Engineering a nanobody against the flagellar repressor FlbT

The target was FlbT, a flagellar biosynthesis repressor from Acetobacteraceae. Its site comprised several helices, their adjoining loops and the C-terminal tail of the chain shown.

Target sequence: MAGLGIRLDANDRMIINGAGIHFLTSAQIRLTNQARFLFGRQLLPPEQANTPARRIYYALQTAYVGTSEERTSALSEARYYIEIFSKETTSETARELLSSALASAEQEDLYTALKLARRIIRHEDAVLGAAKKDLGV

Starting nanobody sequence: EVQLVESGGGLVQTGGSLRLSCTASGSSHFYYIMGWYRQVPGTQYELVAGIYFGGPTVYEDSVKGRFTISRDNAKNTLYLQMNSLKPEDTGMYYCAGFSLIRGRVSWGQGTQVTVSS

Backbone model:
């Protein structure tokens, strides 16, 4: 069967073409044509956009699956947070990922930009984990 | 260059109170974690209290109920309210801030707290 099959669990969320969907029970769906969507663990809730990398992800998420009215502002926010992070970070690996994410976003390849932002989040989590251990928190 | 500057230390009698402050000078930095550490002479540094951006806090067991950590993000200032002070609380108190973007911890120079009998 042509198309993309997606399995969703109860309480999963999806955003597709600006529409938010909350699954009250589990579901299986098939997307029969191309769409800009994120679902489940791909979606960052707004209350979790509380770290530099997560703010970038959330801005890119909004640009990718939000309304057309939100896209320009969301891209501007992503650029702003990327530039701040790039300026201040001591990690060349993070700087290279940030540069690639911005380049992808500027070329309207927002899904690639999101994947790169996810890698920046993983870097951020590793740095935070080490710091929490060293600081005893 | 960012520098953390502590103030509010001093000499106080057992049972007294002090309020420590720590202010970031220079360029503004986002500190995801801030904390107070102390060193009693002849010992290693130990965490007294920590606070995350957004408010979650951590306290050493010996200070719970007596000390309160707080932060004012607008003023870029960290506080430690120390009540019911004991001679065992005597030591050099240091402010620390962790910048998630920079991946680094900044330390202050320390402020002396002395609790007399």
């Amino acid at each position: 069967m042509a198309g993309l099959g997606i399995r969703l669990d109860a309480n999963d969320r999806m955003i597709i073409n600006g529409a938010g969907i909350h699954f009250l029970t589990s579901a299986q769906i098939r997307l029969t044509n191309q769409a800009r969507f994120l679902f489940g663990r791909q979606l960052l809730p707004p209350e979790q956009a509380n770290t530099p990398a997560r703010r970038i992800y959330y801005a890119l998420q909004t640009a990718y699956v939000g309304t057309s009215e939100e896209r320009t502002s969301a891209l501007s926010e992503a650029r702003y947070y990327i530039e701040i992070f790039s300026k201040e970070t001591t990690s060349e690996t993070a700087r290279e990922l940030l540069s690639s994410a911005l380049a992808s976003a500027e070329q309207e390849d927002l899904y690639t930009a999101l994947k790169l932002a996810r890698r920046i989040i993983r870097h951020e989590d590793a740095v935070l984990g080490a710091a929490k251990k060293d600081l005893g928190v | 260059e960012v520098q953390l500057v502590e103030s509010g230390g001093g000499l106080v009698q057992t049972g007294g109170s002090l309020r420590l402050s720590c202010t970031a000078s220079g360029s503004s930095h986002f500190y995801y974690i801030m904390g107070w550490y102390r060193q009693v002479p002849g010992t290693q540094y130990e965490l007294v209290a920590g606070i995350y951006f957004g408010g979650p806090t951590v306290y050493e067991d010996s200070v719970k109920g007596r000390f309160t950590i707080s932060r004012d993000n607008a003023k870029n200032t960290l506080y430690l309210q120390m009540n019911s002070l004991k001679p065992e609380d005597t030591g050099m108190y240091y402010c620390a801030g962790f910048s998630l973007i920079r991946g680094r911890v900044s330390w202050g120079q320390g402020t002396q707290v002395t609790v007399s009998s």

Numbering is sequential along each chain and follows no antibody scheme. All structures and outcomes were predicted rather than measured, and real binding may differ.

In the starting design, the first incumbent, CDR3 laid Phe98 and Leu100 against the target helix bearing Leu128. Binder Ile101 lay against target Pro52 and Phe85, and binder Arg102 formed a salt bridge with target Glu88. Binder Ile33, Tyr37, Leu47 and Tyr52 gathered around the end of the target chain, at Leu135 and Val137.

1. With threonine in place of Ile33 and glutamine in place of Arg102, the design was predicted to be a far worse binder than the incumbent. Ile33 in CDR1 had covered target Leu135 and Val137, while Arg102 had paired with target Glu88. The substitutions removed nonpolar surface and a charge, but no reliable pose emerged to show which mattered.

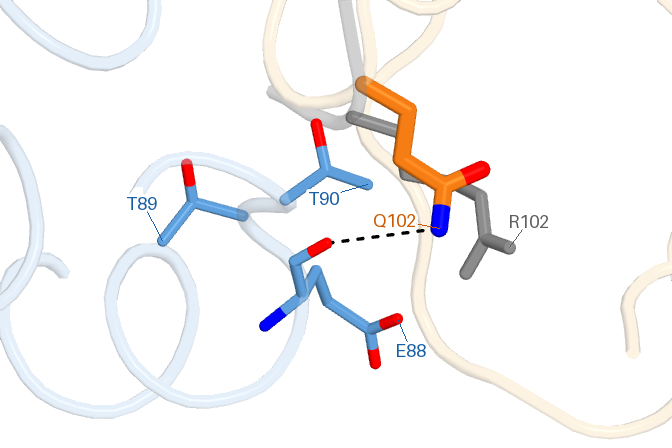
Glutamine (orange) in place of Arg102 (gray), with target Glu88, Thr89 and Thr90 (blue). Throughout, dashed lines are the polar contacts of just the one model drawn; the text goes by what most predictions agree on, which may be fewer bonds.

2. With leucine in place of both Phe30 and Ile101, threonine in place of Ile33 and phenylalanine in place of Arg102, modelled binding was much weaker. Phe30 had made no steady contact, whereas both isoleucines had met hydrophobic target patches. Disturbing those patches may have been costly, although the new complex was too uncertain to inspect.

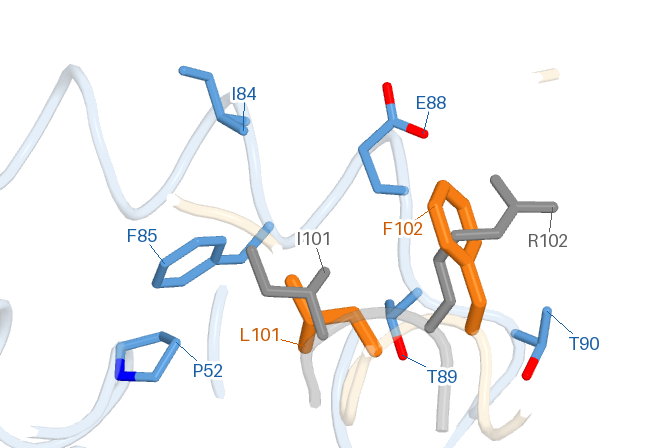
Leucine in place of Ile101 and phenylalanine in place of Arg102, with target Pro52, Phe85 and Glu88.

3. Given phenylalanine in place of both Ile33 and Tyr52, affinity was expected to fall sharply. Phe33 still touched target Leu135 and Val137. In CDR2, Phe52 lacked the tyrosine hydroxyl and lost both the hydrogen bond to the target's Val137 backbone and the contact with Lys132. Binder Leu47 also left target Val137, suggesting a poorer fit around the tail.

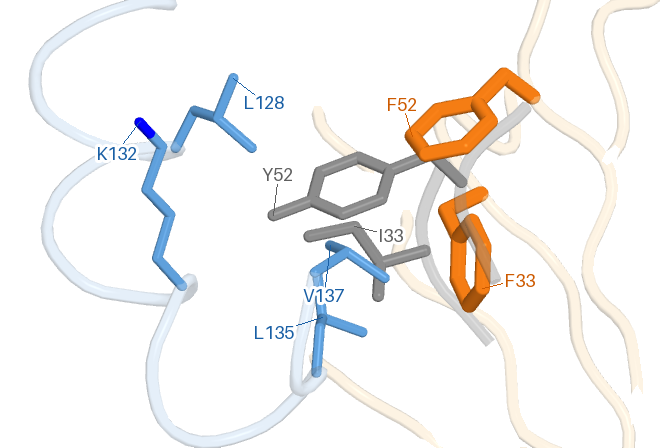
Phenylalanine in place of Ile33 and Tyr52, with target Lys132, Leu135 and Val137.

4. This design had serine in place of Gly50, glutamate in place of Phe98, histidine in place of Arg102 and asparagine in place of Arg104. The computed verdict was a greatly impaired binder. Phe98 had rested on target Val127, Leu128, Ala131 and Leu135, a nonpolar surface probably unsuited to a carboxylate. No dependable pose was available to check this.

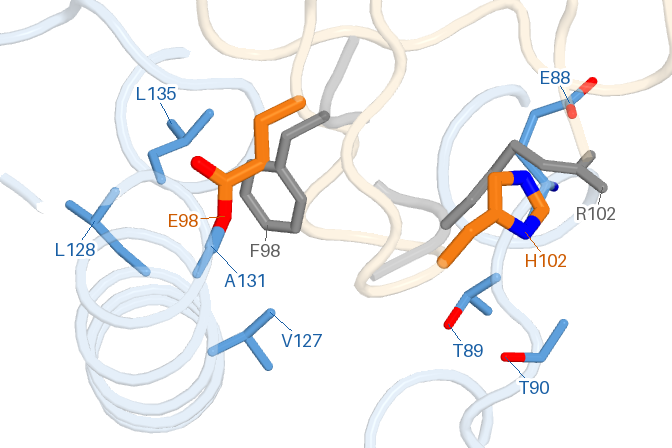
Glutamate in place of Phe98 and histidine in place of Arg102, with target Glu88, Val127 and Ala131.

5. Under glutamine in place of Ile33, phenylalanine in place of Leu100 and asparagine in place of Gly103, predicted binding was severely impaired. Leu100 had fitted among target Thr51, Glu124 and Leu128, where a ring may have been too bulky. The binder could not be placed with confidence, and the other substitutions may also have contributed.

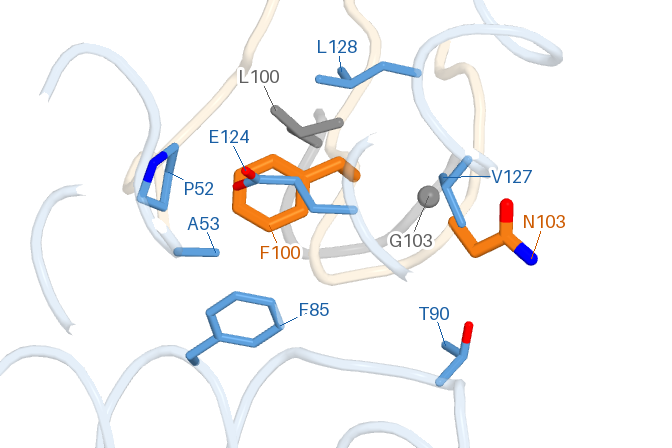
Phenylalanine in place of Leu100 and asparagine in place of Gly103, with target Glu124, Val127 and Leu128.

6. Methionine in place of Tyr32, glutamate in place of Tyr52, isoleucine in place of Phe98 and serine in place of Arg102 were together predicted to be highly detrimental. Glu52 gained a salt bridge with target Lys132, but the one to target Glu88 disappeared. Positions 32 and 98 both lost target Leu128, and Ile101 lost its backbone hydrogen bond to target Thr89. These scattered losses apparently outweighed the gain.

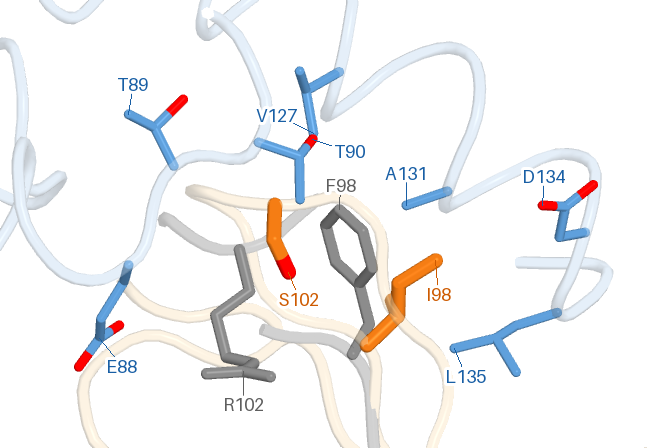
Isoleucine in place of Phe98 and serine in place of Arg102, with target Glu88, Ala131 and Leu135.

7. With glutamate in place of Tyr52, arginine in place of Gly103 and valine in place of Arg104, the design was predicted to be a worse binder than the incumbent. Glu52 again paired with target Lys132, and Arg103 reached target Ser91 and Val127. This seemingly did not compensate for other changes, which included position 104 losing target Thr90.

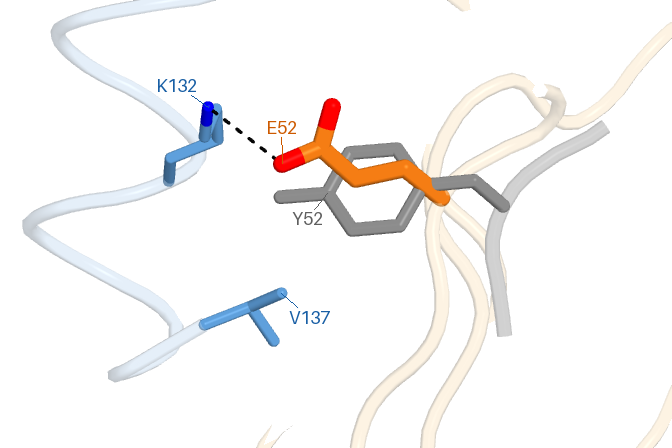
Glutamate in place of Tyr52, with target Lys132 and Val137.

8. With threonine in place of Tyr52 and glutamate in place of Gly103, modelled binding was stronger. Glycine had only grazed target Val127; Glu103 lay against it and hydrogen-bonded to target His123. The small Thr52 largely withdrew from the target, while binder Ile33 gained target Leu128, Ala131 and Lys132. Either the new hydrogen bond or closer seating on the helix could explain the gain. Both substitutions were carried forward.

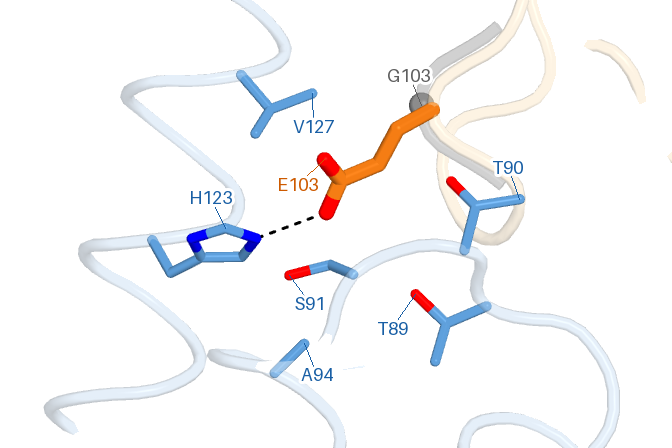
Glutamate in place of Gly103, with target Ser91, His123 and Val127.

9. Given leucine in place of Phe53 and lysine in place of Ile101, affinity was expected to drop steeply. Lys101 kept target Glu88 but lost Pro52 and Phe85, nonpolar rings that probably suited isoleucine better. Neighboring Leu100 lost its packing too, and Leu53 in CDR2 merely brushed target Asn50, where phenylalanine had rested.

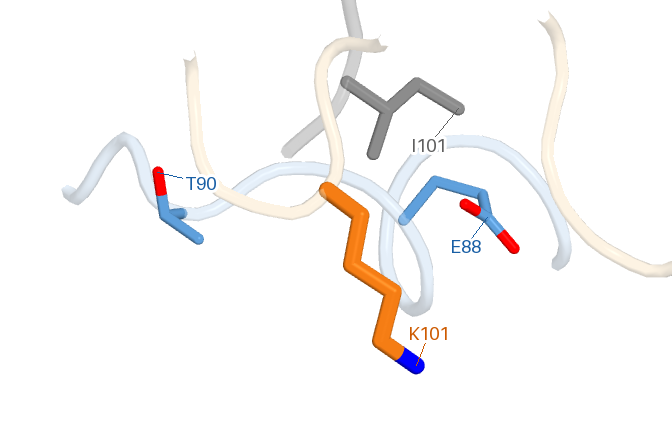
Lysine in place of Ile101, with target Glu88 and Thr90 and the old binder overlaid on the new pose.

10. This design had methionine in place of Phe98, phenylalanine in place of Leu100, glutamate in place of Arg102 and threonine in place of Val105. The computed verdict was a greatly impaired binder. No trustworthy pose resulted. Crowding near target Leu128 and repulsion between binder Glu102 and target Glu88 were plausible but unconfirmed causes.

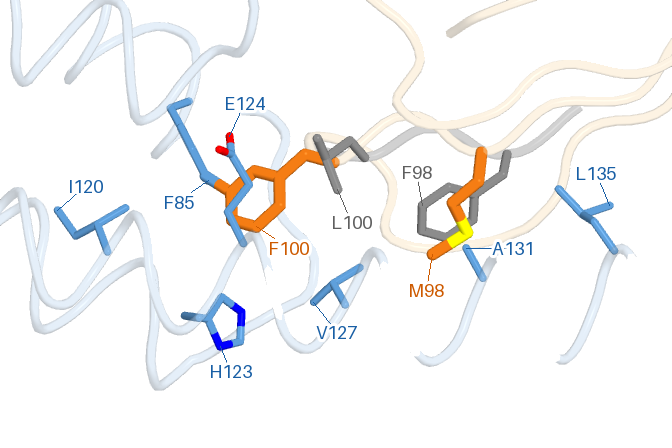
Phenylalanine in place of Leu100 and methionine in place of Phe98, with target Glu124, Val127 and Ala131.

11. Under isoleucine in place of His29, histidine in place of Tyr32, leucine in place of Arg102 and lysine in place of Arg104, predicted binding was badly impaired. Tyr32 had leaned on target Thr51 and Leu128, and the arginines had engaged target Glu88 and Thr90. With the new pose uncertain, the contacts could not identify a cause.

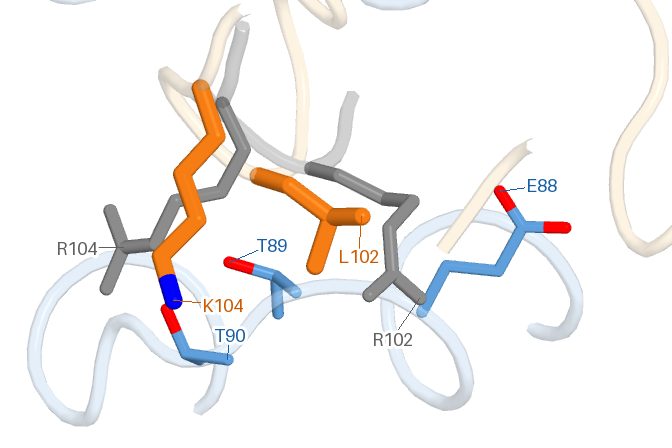
Leucine in place of Arg102 and lysine in place of Arg104, with target Glu88, Thr89 and Thr90.

12. Lysine in place of Tyr32, glutamine in place of Phe53, phenylalanine in place of Ile101 and isoleucine in place of Glu103 were predicted to be strongly detrimental. An isoleucine side chain could not reproduce the hydrogen bond to target His123, and Phe101 may have crowded target Pro52 and Phe85. The complex was too poorly defined to confirm a cause.

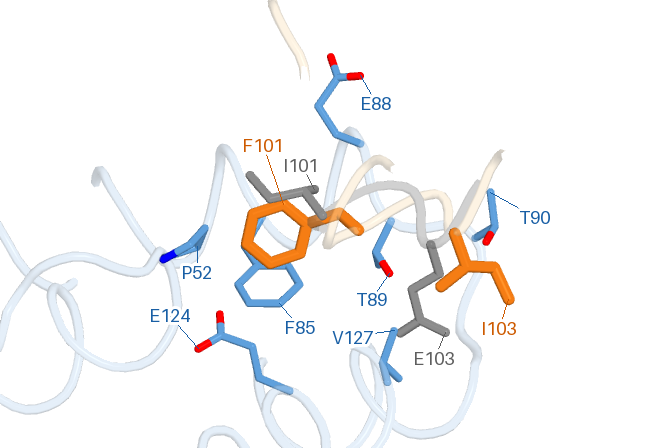
Isoleucine in place of Glu103 and phenylalanine in place of Ile101, overlaid on the earlier pose, with target Pro52, Phe85 and Val127.

13. With leucine in place of Tyr31, aspartate in place of Gly54 and threonine in place of Val105, the design was predicted to be a better binder than the incumbent. Positions 31 in CDR1 and 54 in CDR2 made no steady contact before or after, and Thr105 touched target Leu135 more lightly than valine had. Binder Tyr32 exchanged target Leu128 for Pro52. The contacts did not explain the gain, but all three substitutions were retained.

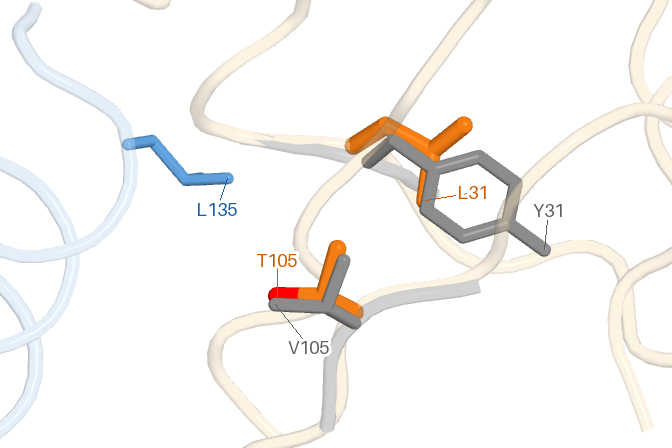
Threonine in place of Val105 and leucine in place of Tyr31, with target Leu135.

14. With asparagine in place of Tyr32, phenylalanine in place of Ile33, glutamate in place of Ile101 and serine in place of Arg104, modelled binding was much weaker. The pose shifted, Asn32 only skimmed the target, Phe33 lost target Lys132 and Ser104 lost target Thr90. Glu101 kept isoleucine's partners, but holding a negative charge against target Phe85 and Glu88 was probably unfavorable.

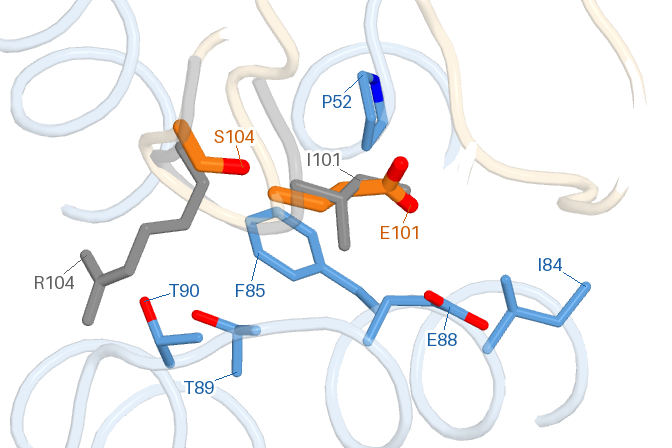
Glutamate in place of Ile101 and serine in place of Arg104, with target Phe85, Glu88 and Thr90.

15. Given tyrosine in place of Ile51, isoleucine in place of Leu100, tryptophan in place of Arg102 and asparagine in place of Arg104, affinity was expected to decrease. Ile100 traded target Val127 for Pro52. Trp102 kept the backbone hydrogen bond to target Thr90 without the salt bridge to Glu88, while Tyr51 and Asn104 made no lasting contact. No single loss could be held responsible.

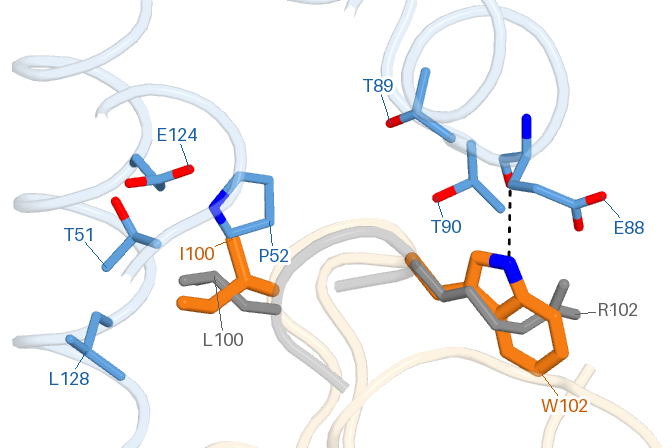
Isoleucine in place of Leu100 and tryptophan in place of Arg102, with target Pro52, Glu88 and Thr90.

16. This design had serine in place of His29, tryptophan in place of Tyr32, histidine in place of Phe98 and leucine in place of Arg102. The computed verdict was an improved binder, and it became the incumbent. Trp32 stayed on target Thr51 and Pro52 and added a possibly helpful hydrogen bond to the Asn50 backbone. His98 preserved the packing against target Val127 and Ala131. Ser29 left target Glu88, which gained a hydrogen bond from binder Ser27. Leu102 held target Thr90 through backbone hydrogen bonds, so the salt bridge appeared dispensable here.

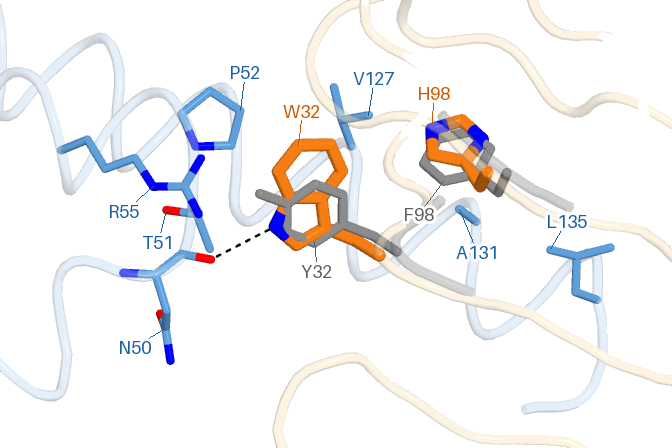
Tryptophan in place of Tyr32 and histidine in place of Phe98, with target Asn50, Pro52, Val127 and Ala131.

17. Under tryptophan in place of Phe53 and aspartate in place of Glu103, predicted binding was severely impaired. Aspartate kept the charge but lost the hydrogen bonds to target Ser91 and His123, presumably because it was one methylene shorter. Trp53 bonded to the backbone of target Asn50, but binder Trp32 lost its own bond there.

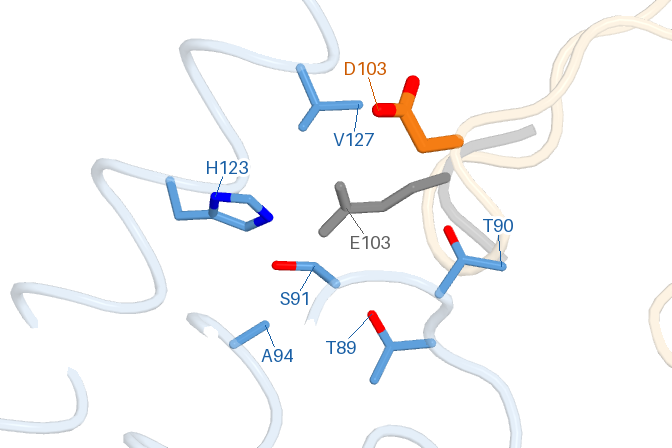
Aspartate in place of Glu103, with target Ser91, His123 and Val127.

18. Phenylalanine in place of His98, tryptophan in place of Leu100 and lysine in place of Glu103 were predicted to be highly detrimental. No reliable pose emerged. Because Phe98 had served in earlier incumbents, likelier causes were tryptophan's bulk between target Pro52 and Leu128 and the reversed charge beside target Ser91 and His123.

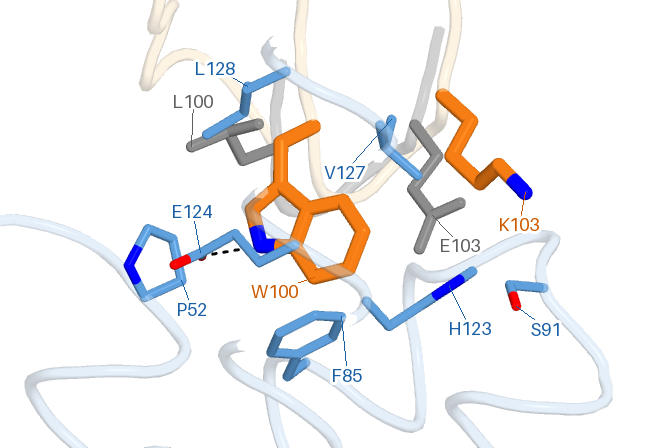
Tryptophan in place of Leu100 and lysine in place of Glu103, with target Pro52, Ser91, His123 and Leu128.

Design 16 was the best overall, combining its own substitutions with those of designs 8 and 13. Its interface was modelled with confidence, and it was predicted to bind far better than the starting nanobody.

Final sequence: EVQLVESGGGLVQTGGSLRLSCTASGSSSFLWIMGWYRQVPGTQYELVAGITFDGPTVYEDSVKGRFTISRDNAKNTLYLQMNSLKPEDTGMYYCAGHSLILERTSWGQGTQVTVSS

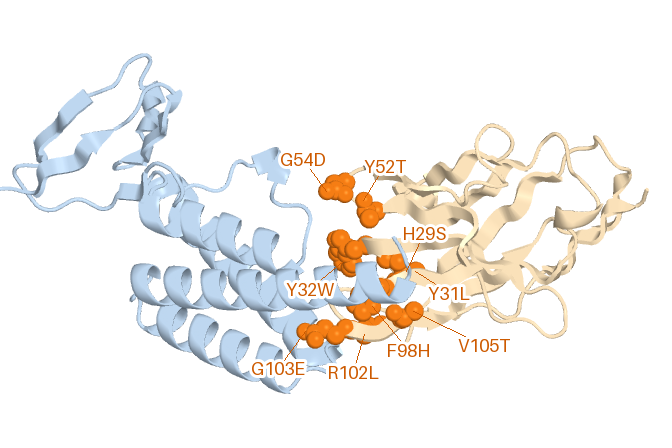
The final complex, with the target pale blue, the binder pale orange and side chains that differ from the start as orange spheres.

The predictions favored a CDR3 with medium-sized aliphatic side chains at its center: Leu100 against target Thr51, Pro52, Glu124 and Leu128, and Ile101 against target Pro52 and Phe85. The backbone at binder positions 101 and 102 bonded to target Thr89 and Thr90, and position 102 did not require a positive charge. Glutamate at 103 had the reach and chemistry to engage target Ser91 and His123, while a ring at 98, phenylalanine or histidine, covered target Val127 and Ala131.

Around this core, the predictions favored a large aromatic residue at binder position 32 and phenylalanine at 53, both beside target Asn50 and Thr51. Binder Ile33 covered the target's last helix and tail, assisted by framework Tyr37 and Leu47. The changes to avoid were aromatic bulk at 100, charge at 98 or 101, replacement of Ile33, and a shorter, nonpolar or positive residue in place of Glu103. Since every design combined substitutions, each of these preferences remained an inference.